# Side-chain swaps in a minibinder for flagellar FliJ

The target, FliJ from a Gemmatimonadota bacterium: MKPFKFSLQRILDLRAAAERQQASALGDALQHEATQRRTSEAQAEQLEHVHEQVEQQTGTHPAAAGLHHAYRLTVDAAEARLEAVEDALREAEGRRAEEDQLFAEARMARRTLEKLRERREADHALETGREEQRDLDELTRPSPKDPDMERTA

The 64-residue starting binder: SDEEDARFLRWFEIVLPFFLNWAPQSLEDARENGGEGAEETMRRIREISSALSSARSSFVRAIQ

A model of the two together, with the target as the first chain:
Amino acid sequence: MKPFKFSLQRILDLRAAAERQQASALGDALQHEATQRRTSEAQAEQLEHVHEQVEQQTGTHPAAAGLHHAYRLTVDAAEARLEAVEDALREAEGRRAEEDQLFAEARMARRTLEKLRERREADHALETGREEQRDLDELTRPSPKDPDMERTA
Amino acid sequence: SDEEDARFLRWFEIVLPFFLNWAPQSLEDARENGGEGAEETMRRIREISSALSSARSSFVRAIQ
């Protein structure tokens, strides 16, 4: 009975290691994306909240024009910051999508060799079974008569 | 009027904390980005601070 050995086992091992490395990179990208999303949502909520509060207080005071100007400047600056944070989120989403694809490719590469190994293991098992059946058939085959003659003088 | 004075103060009390929250976050962001945009951020801070100070001064003059 022969043990099975897979001739491409070293390549399979290398692909498994690459897949694990890519899984880690994807995990890092997912965590970074989540952090950026929370930052973006927090900034947008803060800006929306201040808009709602100010809307309730707008008035006609003689000094209101100056306060409206200061408010508009602050909102413009906050909106610019929100846009930058949203751009960072879109970049993080893009990087995560790239890592998603790289992980899928690494998994497919490893899986293809796993399927080949499974096929060859099955073929080896069939070959071993055929050899065992032939050996049993040889052992039960009738022997020809012994042709040797020995002379005794 | 007293109602207009109170409304102005409530509005001011909304805008000032909003600015005071925004300014340090924006400077921290600029510092993390290697100082890029820090000068622009400081310019905006000075501009807004000046506008708020002017609004407060106008209010004080209006209630005298």

The site spans target residues Q43 to R81, covering two helical stretches and the loop from T58 to H61 between them. The binder's first helix lays F8, W11, I14, V15, F18 and W22 along a largely nonpolar surface that includes target V50, V54, L67, Y71 and A78. Its second helix covers target A63, G66, A70 and L73.

Every structure and outcome here is a computed prediction, and none comes from measurement. Each variant is compared with the current lead, initially the starting binder, and swaps always refer to binder residues.

## A30→V / M42→F

Neither A30 in the first helix nor M42 in the second keeps steady contact with FliJ. What happens when they become valine and phenylalanine?

The pair is predicted to be beneficial, and this variant becomes the current lead. Neither new side chain settles against the target, so contacts do not explain the gain.

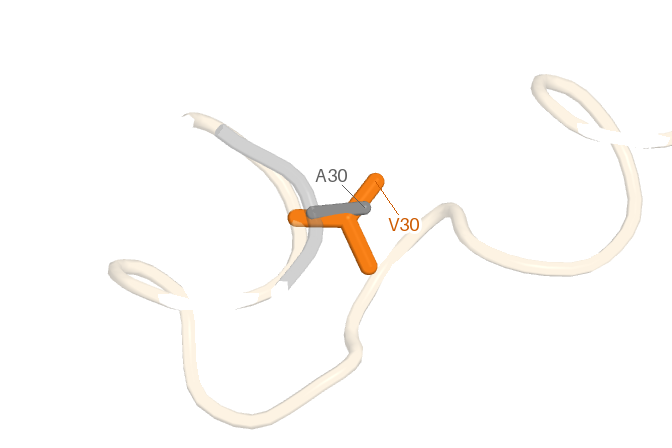
A30→V is shown with the old side chain gray and the new one orange; target residues, blue in close-ups, are too distant to appear here. The close-ups each come from a single predicted structure, whose polar contacts are dashed; the discussion ignores those that don't recur across predictions.

## W22→M / Q25→D

Binder W22 hydrogen-bonds to the backbone of target A77 and rests against A77, A78 and R81, while binder Q25 hydrogen-bonds to that arginine. How do methionine and aspartate fare?

This variant is expected to be a far weaker binder, and it cannot be placed reliably on the target. Methionine lacks the indole's broad face and hydrogen-bond donor, and aspartate may be too short to replace glutamine; either could be responsible.

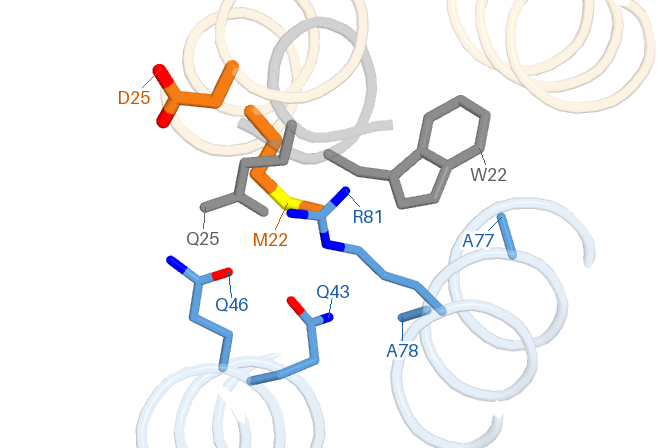
W22→M / Q25→D appears with target Q43, Q46, A77, A78 and R81.

## F18→R / L52→A

Binder F18 lies among target V50, T74, V75 and A78, and binder L52 meets target A70. What follows from arginine at 18 and alanine at 52?

The swaps are predicted to be strongly deleterious, leaving the binding arrangement uncertain. Burying a charge among nonpolar groups is probably costly, and trimming leucine may leave a gap.

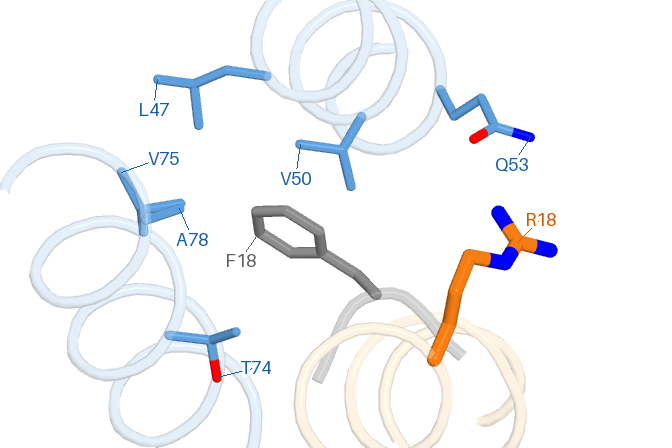
F18→R is overlaid on the earlier design's pose, near target L47, V50, T74, V75 and A78.

## D5→E / F18→L

Binder D5 hydrogen-bonds to H61 in the target loop, while binder F18 occupies the patch around target V50 and V75. What do a longer acid and a leucine do?

Together they are predicted to be neutral, so the current lead stays. Binder E5 loses the H61 bond, but L18 touches target Q46, V50, T74 and V75, and contacts near the loop rearrange. Position 18 apparently can manage with nonpolar bulk that is not aromatic.

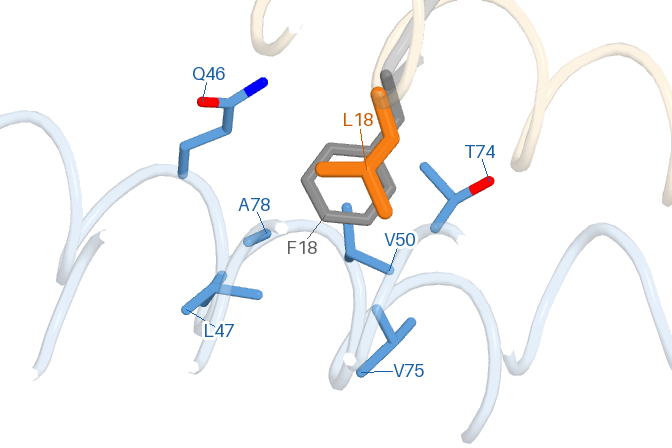
F18→L is drawn among target Q46, L47, V50, T74, V75 and A78.

## D5→N / D29→Q

Binder D5 bonds to target H61, and binder D29 forms a salt bridge with target R81. What if both acids become amides?

A weaker binder is expected. N5 keeps its hydrogen bond, whereas Q29 only grazes target R81, A84 and V85. The lost salt bridge is the likelier cause, though neither swap is tested alone.

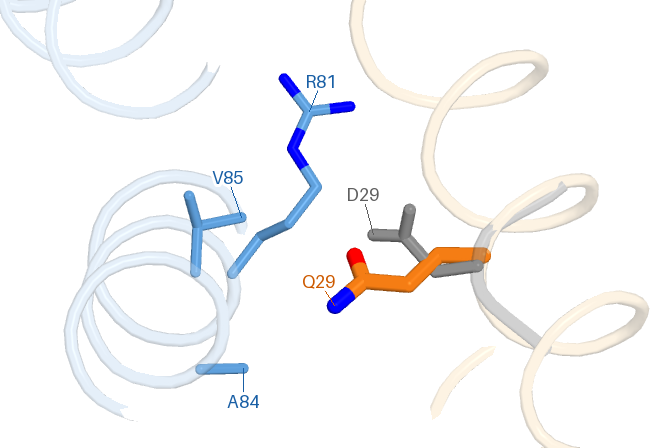
D29→Q appears beside target R81, A84 and V85.

## F12→W / I14→Y

Binder F12 touches target L67, and binder I14 sits against target Q53, V54 and Q57. How does the interface respond to tryptophan and tyrosine?

The predicted effect is strongly deleterious, with no dependable placement of the binder. Both swaps add bulk, so crowding is plausible, particularly where a long ring replaces compact isoleucine.

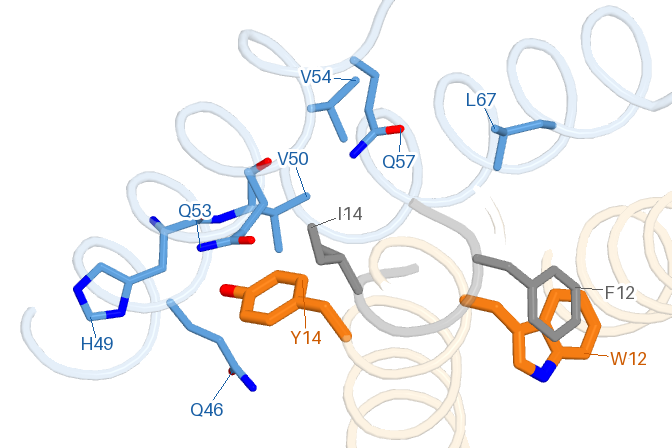
F12→W / I14→Y is shown with target residues including V50, Q53, V54, Q57 and L67.

## V15→F / S58→N

Binder V15 nestles against target L67 and Y71, while binder S58 skims target A63. What comes of phenylalanine and asparagine here?

The variant is expected to bind far more weakly. F15 meets target A70, Y71 and T74, and N58 remains marginal. Binder R7 and R10 lose target Q57, while binder Q25 and D29 gain bonds to target Q46 and Q43, suggesting that the ring displaces the first helix.

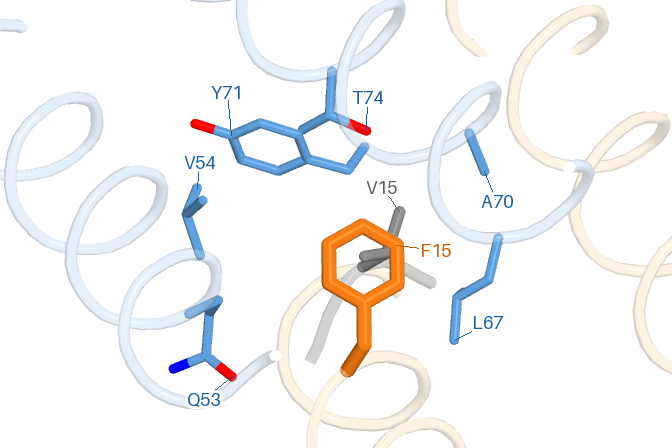
V15→F is drawn with target V54, L67, A70, Y71 and T74.

## Q25→D / F59→Y

Binder Q25 bonds to target R81, and at the site's other end binder F59 leans on target H61. What is the effect of aspartate paired with tyrosine?

This pair is predicted to be strongly deleterious, and no trustworthy complex emerges. Q25→D recurring in a large loss casts suspicion on it, but the added hydroxyl at 59 could also matter.

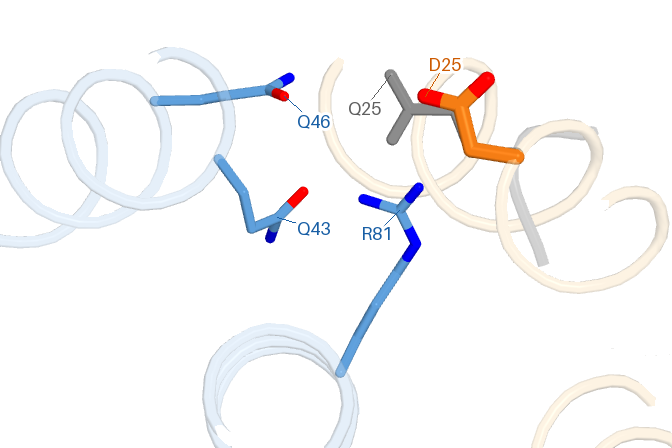
Q25→D appears with target Q43, Q46 and R81.

## E4→D / I48→G

Binder E4 hydrogen-bonds to target T60 and touches H61; binder I48 covers target L73 and T74. What happens with aspartate and glycine?

A much weaker binder is expected, and its position on FliJ is unresolved. Glycine removes a nonpolar side chain and tends to destabilize helices, which may outweigh the shortening of the acid.

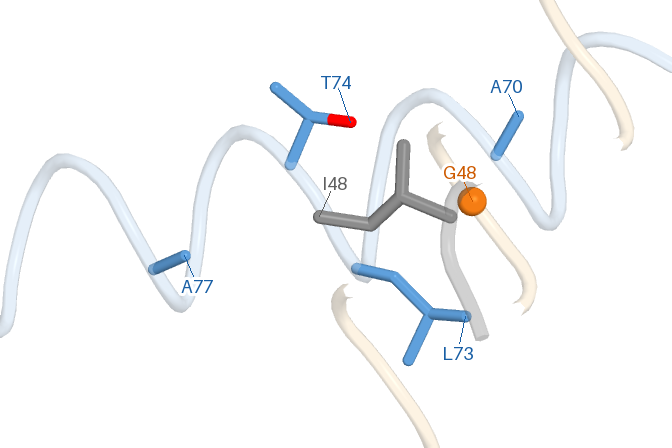
I48→G is shown opposite target A70, L73, T74 and A77.

## R10→Q / F59→L

Binder R10 lies along target Q57 and hydrogen-bonds to it, while binder F59 contacts target H61. How do glutamine and leucine compare?

They are predicted to be strongly deleterious, with no reliable geometry to inspect. Glutamine may fall short of Q57, or leucine may cover H61 less well than phenylalanine.

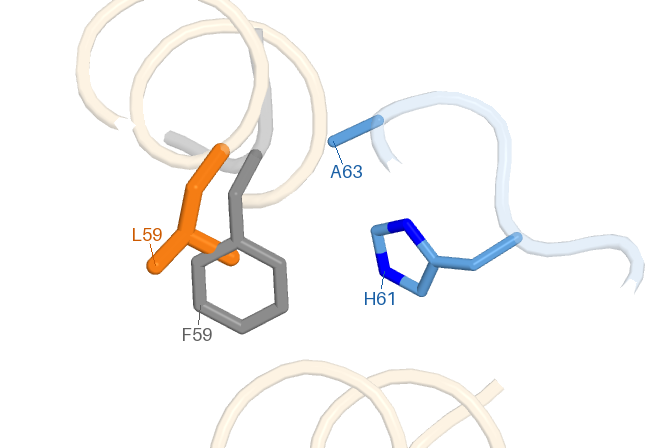
F59→L is drawn beside target H61 and A63.

## F19→Y / I48→L

Binder F19 just brushes target T74, and binder I48 rests on target L73 and T74. What results from adding a hydroxyl to the first and moving the branch of the second?

Binding is expected to be far weaker, and the complex cannot be modelled with confidence. Contacts offer no clear explanation, although a buried hydroxyl or altered branching could disturb a close fit.

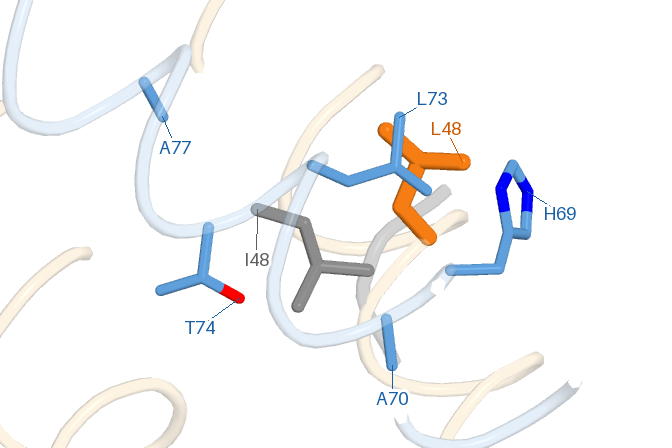
I48→L is overlaid on the earlier design's pose, near target A70, L73, T74 and A77.

## W11→Y / P24→S

Binder W11 sits among target V54, Q57, A64, L67 and H68, whereas binder P24 has no lasting target contact. What do tyrosine and serine bring?

The combination is predicted to be beneficial and becomes the current lead. Y11 gives up target A64, reaches Y71 and hydrogen-bonds to H68; binder F18 also gains target Y71. A smaller side chain may fit better at 11, and removing proline may relax the first helix, but their contributions cannot be separated.

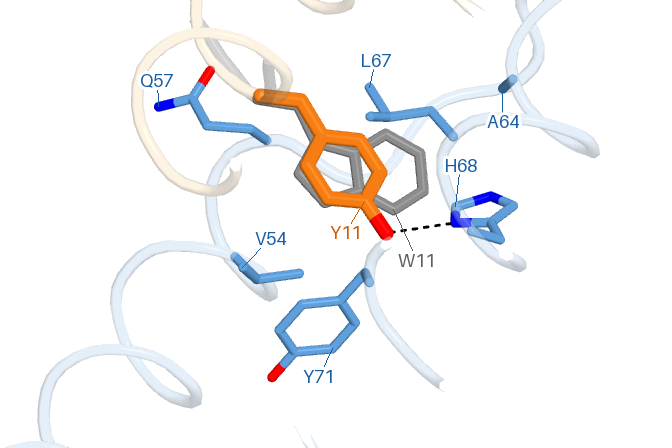
W11→Y appears among target V54, Q57, A64, L67, H68 and Y71.

## Q25→E / S26→P

Binder Q25 still bonds to target R81, which binder S26 touches only lightly. What if they become glutamate and proline?

The prediction is strongly deleterious, with no well-defined bound arrangement. Proline may distort the helix near target R81. Alternatively, an acid may be unsuitable at 25, consistent with both aspartate variants.

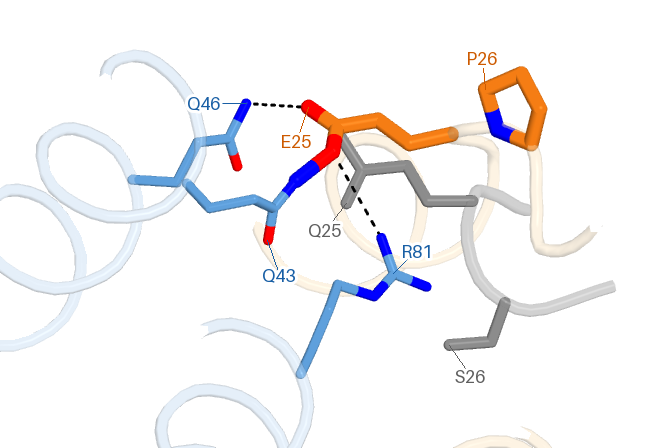
Q25→E / S26→P is shown with target Q43, Q46 and R81.

## F18→Y / A51→R

Binder F18 now contacts target L47, V50, Y71, T74, V75 and A78, and binder A51 faces target A70. How do tyrosine and arginine perform?

The change is predicted to be neutral and is not carried forward. Y18 keeps much of the patch, trading target Y71 and V75 for Q46. Binder R51 hydrogen-bonds to target H69, while binder A55 loses target G66, so gains and losses may cancel.

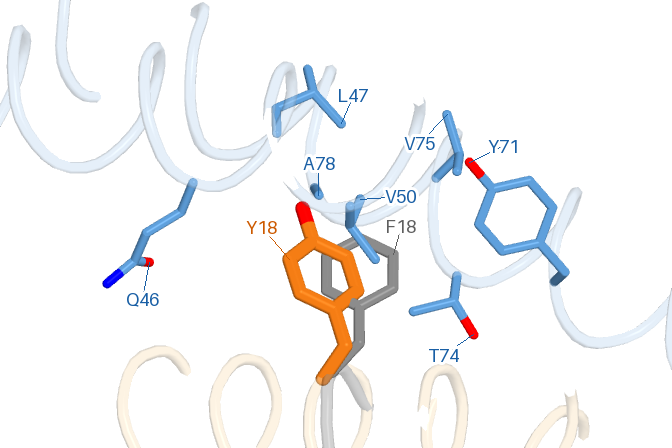
F18→Y is drawn with target Q46, L47, V50, Y71, T74, V75 and A78.

## E4→N / F12→W

Binder E4 bonds to the backbone of target T60 and touches H61, while binder F12 meets target L67. Where do asparagine and tryptophan leave the design?

Predicted binding is about the same, and the current lead stands. N4 still engages target T60 and H61, and W12 retains target L67. This tolerance points toward I14→Y in the earlier loss with F12→W, although the lead has changed since then.

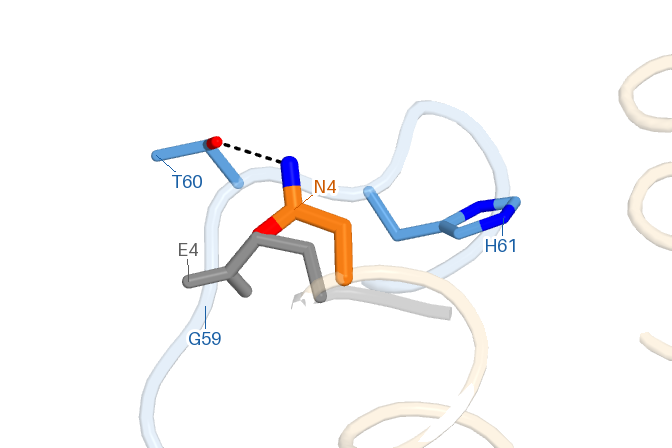
E4→N appears beside target G59, T60 and H61.

## R7→A / Y11→L

Binder R7 bonds to the backbone of target Q56 and touches Q57. Binder Y11 bonds to target H68 amid V54, Q57, L67 and Y71. What happens with alanine and leucine?

These swaps are predicted to be neutral and are not kept. L11 holds on to target V54, L67 and H68, A7 meets target G59, and binder R10 gains a bond to the backbone of target T58. Nonpolar fit at 11 therefore seems more important than tyrosine's hydrogen bond.

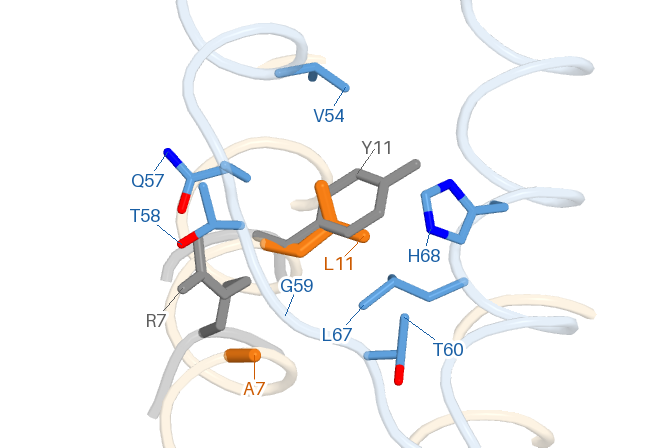
R7→A / Y11→L is shown with target V54, Q57, T58, G59, L67 and H68.

## The final design and what FliJ favors

The best design carries W11→Y / P24→S / A30→V / M42→F and is expected to be a far stronger binder than the start, with a confidently modelled interface.

Its sequence: SDEEDARFLRYFEIVLPFFLNWASQSLEDVRENGGEGAEETFRRIREISSALSSARSSFVRAIQ

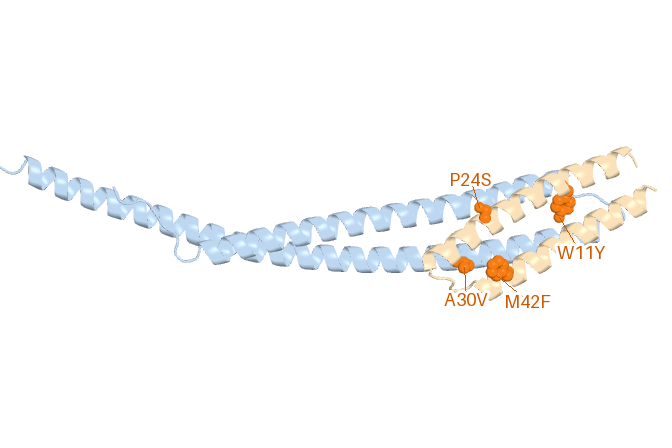
The final complex has the target in pale blue, the binder in pale orange and side chains that differ from the start as orange spheres.

The predictions favor a nonpolar binder face built from positions 8, 11, 12, 14, 15, 18 and 22, backed by I48 and L52. Tyrosine or leucine serves at 11, phenylalanine or tryptophan at 12, and phenylalanine, leucine or tyrosine at 18. Compact side chains appear preferable at 14 and 15, as does tryptophan at 22. Polar groups secure the edges: binder E4 and D5 meet the target loop, binder R10 meets target Q57, and binder Q25 and D29 meet target R81.

Because every swap has a partner, the cautions are inferences. The predictions argue against charge at 18, large rings at 14 or 15, an acid at 25, loss of the acid at 29, and new glycine or proline within the helices. They also favor keeping binder R10, F19, I48 and F59, where even modest swaps accompany large predicted losses.